# Editing a minibinder against a Flavobacterium lipocalin-like protein

The target was a lipocalin-like domain-containing protein from Flavobacterium.

Target sequence: MKKINILFVSALTLGLSFASCNNDDNGGSSSSTPSLEGKWIIAKQGMVMDGQESLTNHQNECSTKKDFMELKSGGIIKDVYYPEDCTADITNGSWSKNGNNVTISFEGEDPFTAQIVTLNETNLKVKFIDAETQMTLVAVFNRG

Starting binder sequence: SIKEELIEKFEQALEVVKAEKEGKMSKEEATKKMVELIRQIFELDPAALFAPVKGRKTFLEQSEFMAEIRLKALRSQ

Folding the sequences together gives this model.
């Protein structure tokens, strides 16, 4: 059974959310919610313990390719991992969104629901509770 | 010292994994003990929880990998 591997990263305080989103269009009558669809390159991962969030940079094993997930229309998701030999290890699944909650079901794993903390044209940050450990995990992505 | 406390916690992490592998502790019990050890390490030095991700691993497998890497680094200081 595949498990989330982001639990074991060094902890740094969040200081980076300002670099990702400051487009303040306060005057518009239309709601322009950036699409969750697209390619998302994992940038940071971490956890929240006792109300304290700690994140570290994702370290890719492949020197020439970056791990990513891709959310497609029709509720299709793939998670692409590149081991040291850079041969893609792809896990397929489904996703659905209801407000700021995204439910993801990878093949062979139980579904989980992530809360969108930040979503803009360049960045996605989510929090979710890992069912096995009950730890709150955090992932930060850059749009690919 | 913080270093010696960290070494103790990572050694306990390896003992938890060993107990689960030997059938002396259920996977559920080992997972709960490991999460508590991770919380304690986080309190001491969150940076010590960093380990590369190699392959797709279960939580206990990744915990073992992390503890082995961190013990090796701490003992070589």
């Amino acid at each position: 059974m595949k498990k989330i591997n982001i639990l074991f990263v060094s902890a740094l305080t969040l200081g980076l959310s300002f670099a990702s989103c400051n487009n303040d269009d306060n005057g518009g009558s239309s709601s322009s919610t950036p699409s969750l669809e697209g390619k998302w390159i994992i940038a940071k991962q971490g956890m929240v313990m006792d109300g304290q969030e700690s994140l570290t940079n994702h370290q890719n094993e492949c020197s020439t390719k970056k791990d990513f997930m891709e959310l497609k229309s029709g509720g299709i998701i793939k998670d692409v991992y590149y081991p040291e030999d850079c041969t893609a290890d792809i896990t397929n699944g489904s996703w659905s969104k209801n407000g700021n909650n995204v439910t993801i079901s990878f093949e062979g794993e139980d579904p989980f629901t992530a809360q969108i903390v930040t979503l803009n044209e360049t960045n996605l940050k989510v929090k979710f509770i890992d069912a096995e450990t009950q730890m709150t995990l955090v992932a930060v992505f850059n749009r690919g | 010292s913080i270093k010696e406390e960290l070494i103790e916690k990572f050694e306990q992490a390896l003992e938890v994994v060993k107990a689960e592998k030997e059938g002396k502790m259920s996977k559920e019990e080992a997972t709960k003990k490991m999460v508590e050890l991770i919380r304690q390490i986080f309190e001491l030095d969150p940076a010590a929880l960093f380990a590369p991700v190699k392959g797709r691993k279960t939580f206990l497998e990744q915990s073992e990998f992390m503890a082995e890497i961190r013990l090796k680094a701490l003992r070589s200081q």

All structures and effects on binding described here were computed, and none was measured in an experiment.

## Mutant 1: K27R and F65E

The binder's Lys27, in helix 2, formed a salt bridge with target Glu132, while its Phe65, in helix 3, had no lasting contact with the target. With K27R and F65E together, predicted affinity was lower, and the starting design remained the baseline. Arginine kept the positive charge but not the bridge. The binder shifted, and its Arg39 lost another salt bridge, to target Asp50. This pairing could not show which edit was responsible.

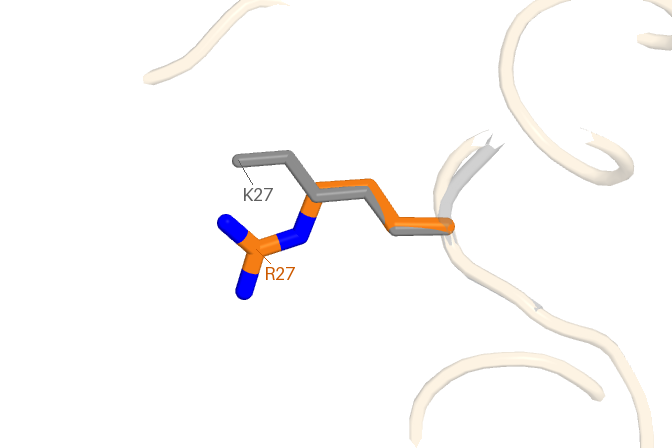
K27R, with the old binder overlaid on the new pose, the old side chain gray and the new one orange; target residues, blue when drawn, are out of range here. In every panel, a dashed line is a polar contact in that particular model; the discussion ignores those that don't recur across predictions.

## Mutant 2: P52D and G55F

Both edits fell in the binder's loop between helices 2 and 3, where Pro52 grazed target Gln59 and the Gly55 backbone hydrogen-bonded to target Glu61 and Tyr81. The modelled interface deteriorated sharply. In a shifted pose, the phenylalanine lay against target Ile4 and Val9 without those hydrogen bonds, and the aspartate sat near target Glu61. Repulsion between the acids and the loss of glycine's backbone freedom may both have contributed.

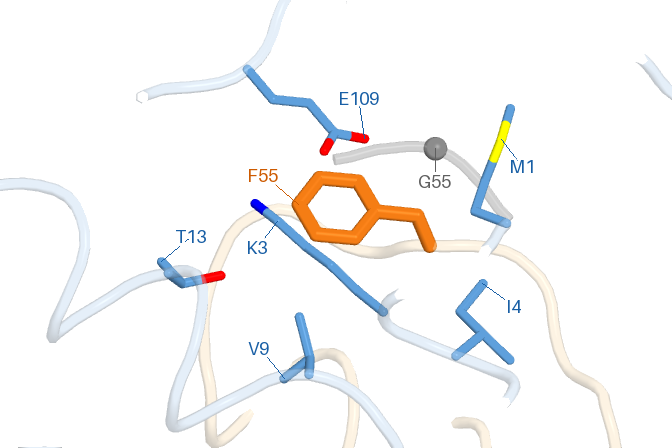
G55F near target Lys3, Ile4, Val9 and Thr13, with the old binder overlaid on the new pose.

## Mutant 3: R39Q and P52R

R39Q neutralized a helix 2 residue that lay against target Met49 and paired with Asp50, while P52R replaced the proline near target Gln59. Predicted affinity was essentially unchanged, so neither edit was kept. The glutamine still touched target Met49, and the new arginine formed salt bridges with target Asp67 and Asp79. These gains may have been offset by losing the Asp50 bridge and the hydrogen bond from binder Gly55 to target Glu61.

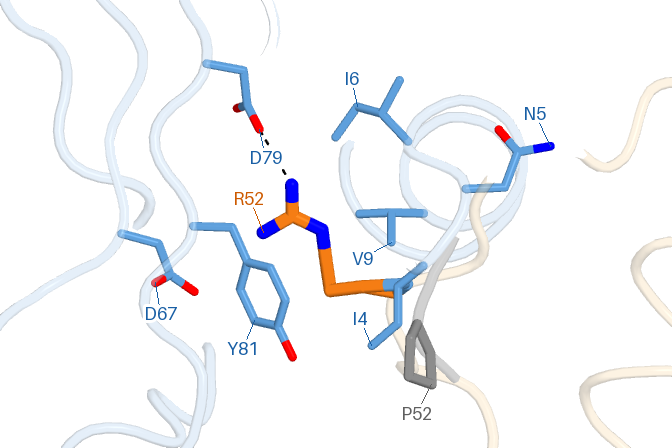
P52R among target Ile4, Asp67, Asp79 and Tyr81, with the old binder superimposed on the new pose.

## Mutant 4: F50M and M66P

The binder's loop residue Phe50 rested on target Thr56, and its Met66, in helix 3, had no regular partner. Together, F50M and M66P were predicted to impair binding. The new methionine reached target Gln45 and Gly46 as well as Thr56, but the binder moved and lost contacts elsewhere. Proline lacks the backbone NH that a helix uses for hydrogen bonding, so a disturbed helix 3 was one possible cause and the missing aromatic ring another.

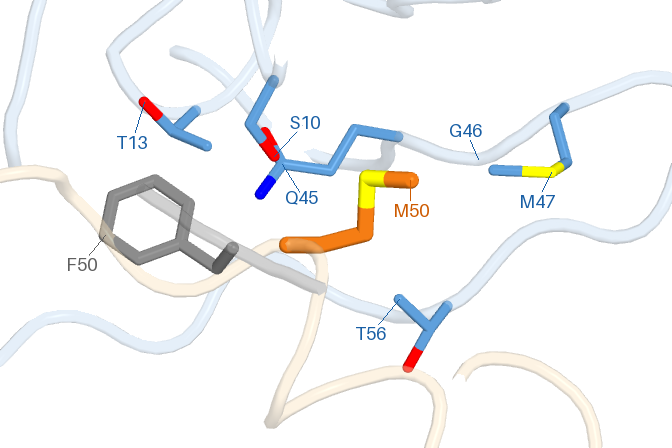
F50M beside target Gln45, Gly46, Met47 and Thr56, with the old binder overlaid on the new pose.

## Mutant 5: P46W and F50L

P46W enlarged a binder loop residue that only brushed target Ser54, and F50L shrank the one resting on target Thr56. Predicted affinity was far lower. Each new side chain made only a glancing contact, and binder Phe42 came away from target Met47 and Ser54 as the pose shifted. The altered loop may have unseated the neighbouring helix, though the two edits' shares were unclear.

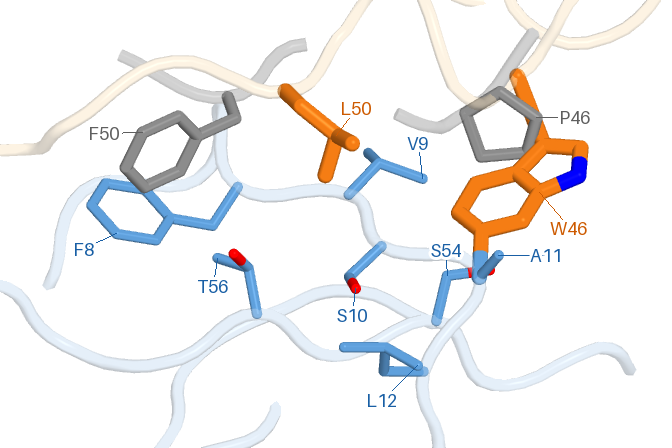
F50L and P46W with target Ser54, Thr56 and the stretch from Phe8 to Leu12.

## Mutant 6: S63A

This edit removed the hydroxyl from binder Ser63, a helix 3 residue with no persistent target contact. The modelled interface deteriorated. Alanine likewise found no partner, yet the pose shifted and binder Phe42 lost touch with target Gln52. Alanine usually suits a helix, and the contacts did not clearly explain the result.

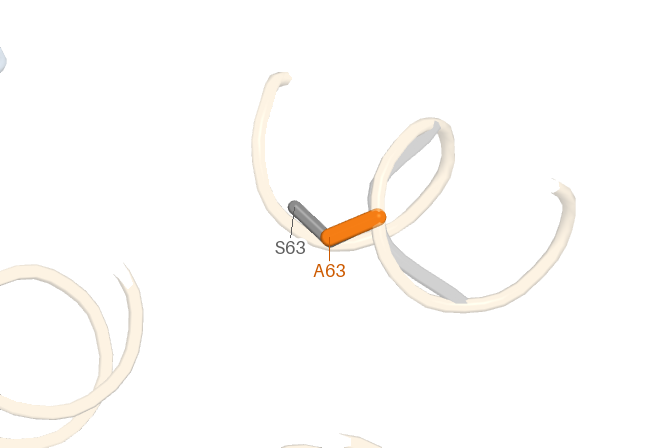
S63A, with the old binder overlaid on the new pose and no target residue near enough to draw.

## Mutant 7: T31I and R70Q

The binder's Thr31, in helix 2, sat against target Glu132 and Thr133, whereas its Arg70, in helix 3, did not consistently reach the target. T31I with R70Q was predicted to improve binding, and this mutant became the baseline. Isoleucine kept both neighbours and glutamine gained none, while binder Arg39 lost its bridge to target Asp50. Being more hydrophobic and more comfortable in a helix than threonine, isoleucine may have fitted better against the nonpolar atoms there, but neither edit was tested alone.

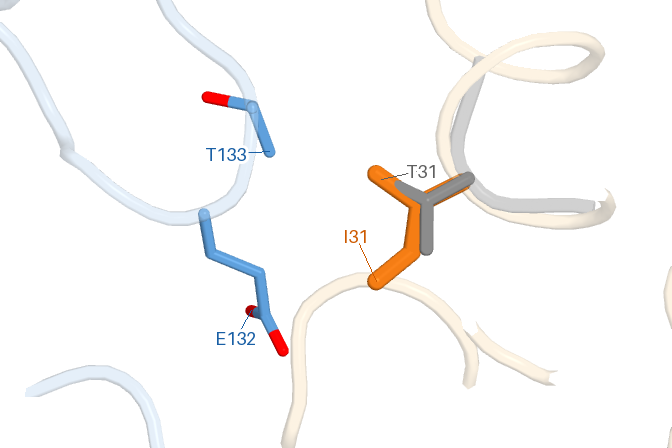
T31I next to target Glu132 and Thr133.

## Mutant 8: F42Y

In the new baseline, binder Phe42 extended from helix 2 onto target Met49, Gln52 and Ser54. When F42Y added a hydroxyl to its ring, predicted affinity was lower. The binder shifted, and of those three partners tyrosine retained only Met49. The site perhaps lacked room for the hydroxyl, or a hydrogen bond to repay the cost of taking it out of water.

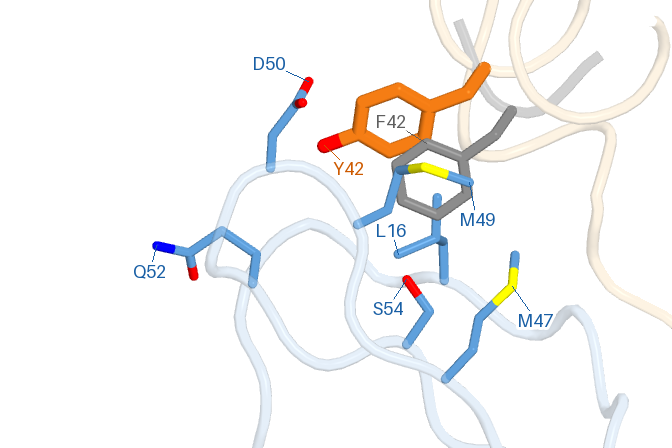
F42Y among target Met47, Met49, Gln52 and Ser54.

## Mutant 9: F42M and F59L

These edits removed two binder rings: Phe42, on target Met49, Gln52 and Ser54, and Phe59 of helix 3, on target Leu12, Thr133 and Met135. The modelled interface deteriorated severely. Methionine touched target Met47, Met49 and Ser54, but leucine held only target Thr133, and the binder shifted. Flat aromatic faces often pack well against methionine, so losing either or both could have been costly.

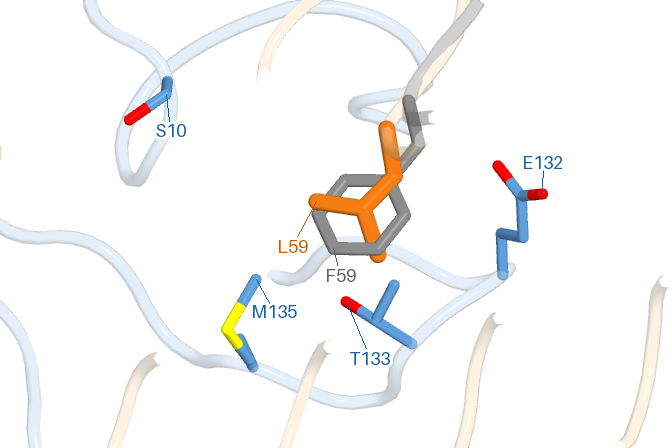
F59L near target Glu132, Thr133 and Met135, with the old binder superimposed on the new pose.

## Mutant 10: L49R

Leu49, in the binder's loop, made faint contact with target Leu12, Thr13, Leu14 and Met47. Replacing it with arginine was predicted to impair binding greatly. The binder adopted a different pose, with the arginine close to the similarly charged target Lys3. The largely nonpolar surroundings of the original site probably accommodated a charge poorly, however lightly the leucine had touched them.

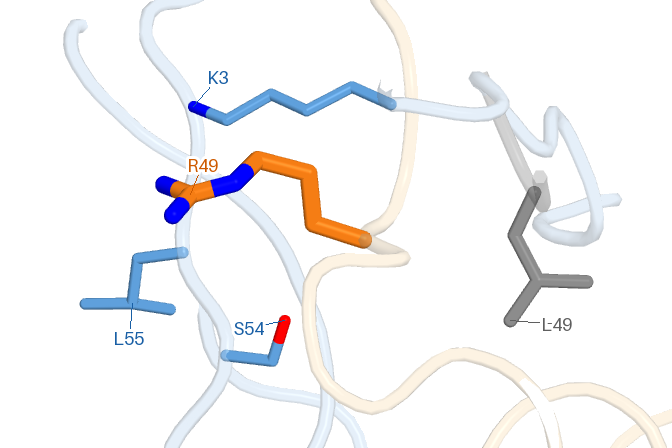
L49R near target Lys3, Ser54 and Leu55, with the old binder overlaid on the new pose.

## Mutant 11: P46W

P46W returned as a single edit, on a baseline where binder Pro46 lay against target Leu16. Predicted affinity was lower. Tryptophan settled on target Met47 and Ser54 instead, and binder Lys57 gained a backbone hydrogen bond to target Asn5. These added contacts did not account for the decline. Proline restricts its own backbone, and its value may have been in shaping the loop.

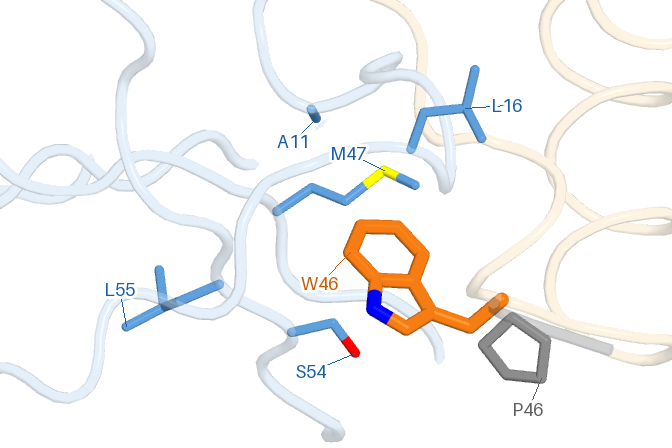
P46W among target Leu16, Met47, Ser54 and Leu55.

## Mutant 12: F59L

Here F59L stood alone, replacing the binder ring that spanned target Leu12, Thr133 and Met135. Predicted affinity was much lower. The binder could no longer be placed reliably, so no new contacts could be assigned. This edit was enough for a large loss without F42M, suggesting that the patch needed the breadth of an aromatic ring as well as hydrophobicity.

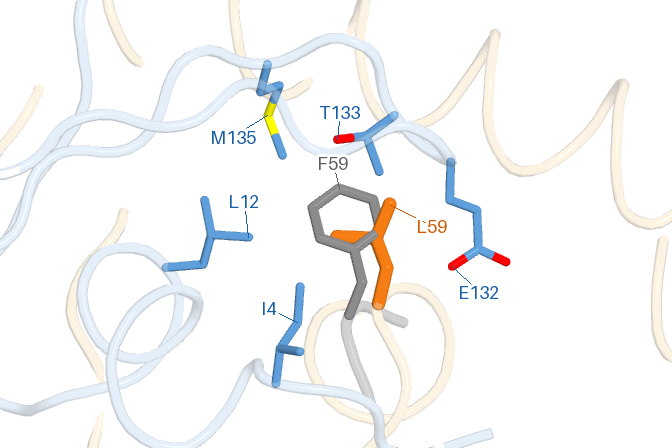
F59L with target Leu12, Glu132, Thr133 and Met135.

## Mutant 13: L49P

L49P put proline at the binder loop position that skimmed target Leu12 to Leu14 and Met47. The modelled interface deteriorated. Proline met target Thr56 and the shifted binder made some new contacts, but its Phe50 and Val53 left target Leu14 and Thr13, respectively. Taken with L49R, this suggested that leucine helped seat the loop by being nonpolar without locking the backbone.

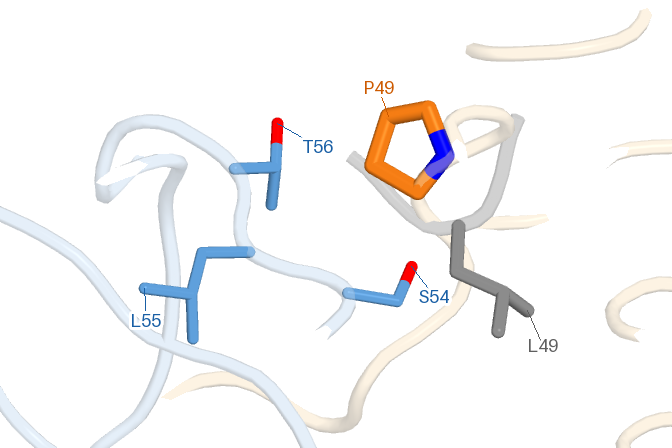
L49P beside target Ser54, Leu55 and Thr56, with the old binder overlaid on the new pose.

## Mutant 14: F65E

F65E, earlier paired with K27R, was now made alone at a helix 3 position that still lacked a stable target contact. The modelled interface improved greatly, and the edit joined T31I and R70Q in the baseline.

The glutamate had no lasting partner either. Elsewhere, binder Ile38, Phe50 and Arg56 gained contacts with target Met135, Ser54 and Lys3, respectively. The effect was presumably indirect, perhaps through the way helix 3 and the loop settled. This cast suspicion on K27R in mutant 1, although that mutant also lacked T31I and R70Q.

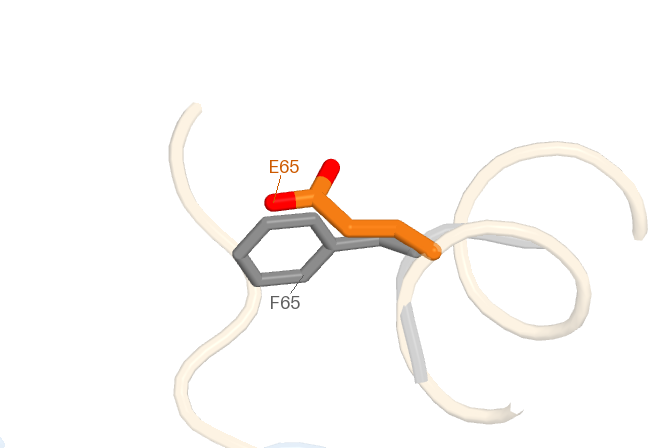
F65E, with no target residue close enough to appear.

## Mutant 15: F42M and A51E

Binder Phe42 now covered target Met47, Met49, Gln52 and Ser54, and binder Ala51, in the loop, shared a backbone-to-backbone hydrogen bond with target Leu14. Combining F42M with A51E was predicted to impair binding severely. The binder docked differently, with methionine missing target Gln52 and the glutamate's backbone bonded to target Lys3 instead. The lost ring and a new charge beside a nonpolar stretch were both plausible causes.

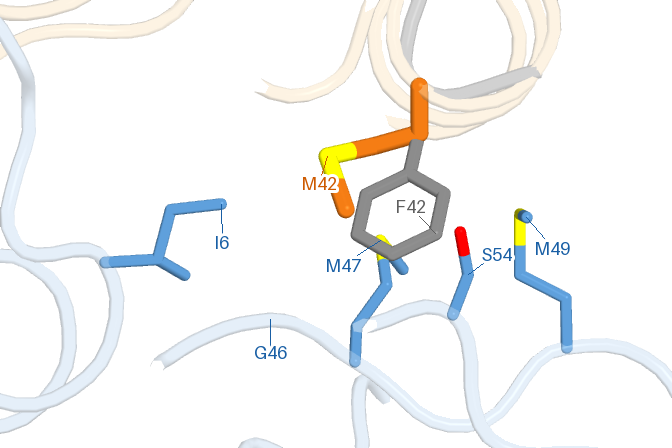
F42M near target Gly46, Met47, Met49 and Ser54, with the old binder superimposed on the new pose.

## Mutant 16: F50L

In this baseline, binder Phe50 touched target Ala11, Leu14, Gly46, Ser54, Leu55 and Thr56. With F50L alone, predicted affinity was lower. Leucine kept only target Thr56, and binder Ala51 lost its hydrogen bond to target Leu14. The ring apparently bridged separate target segments better than a smaller side chain could, consistent with the earlier mutants carrying methionine or leucine here.

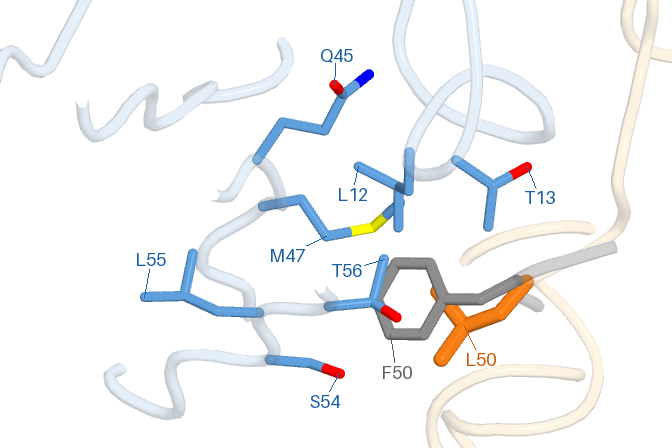
F50L among target Met47, Ser54, Leu55 and Thr56.

## The final design

The best design was mutant 14, carrying T31I, F65E and R70Q. Its predicted affinity was far higher than that of the starting design, and its interface was modelled with confidence.

Final binder sequence: SIKEELIEKFEQALEVVKAEKEGKMSKEEAIKKMVELIRQIFELDPAALFAPVKGRKTFLEQSEEMAEIQLKALRSQ

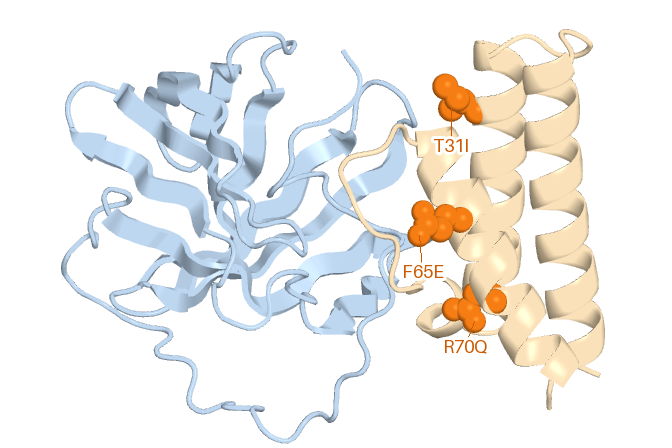
The whole final complex, with the target pale blue, the binder pale orange and the side chains that differ from the start as orange spheres.

## What this target wants from a binder

The predictions favored phenylalanine at three binder positions: 59 against target Leu12, Thr133 and Met135; 42 against the target strands bearing Met47, Met49, Gln52 and Ser54; and 50 between target Leu14 and the Ser54 to Thr56 stretch. Binder Ile31, Val35 and Ile38 extended the nonpolar packing around target Thr133 and Met135. Polar support included backbone hydrogen bonds from binder Ala51 and Gly55 to target Leu14 and Glu61, respectively, while the bridge from binder Arg39 to target Asp50 appeared dispensable.

Away from the contact surface, the models favored glutamate at binder position 65 and serine at 63, with Gln70 supported only in combination with Ile31. They also favored keeping the binder's Pro46, Leu49 and, less certainly, Gly55. They disfavored shrinking the interface rings, adding a hydroxyl at 42, and placing arginine or proline at 49. On the weaker evidence of paired edits, they also argued against arginine at 27, acidic residues at 51 or 52, and a proline within helix 3.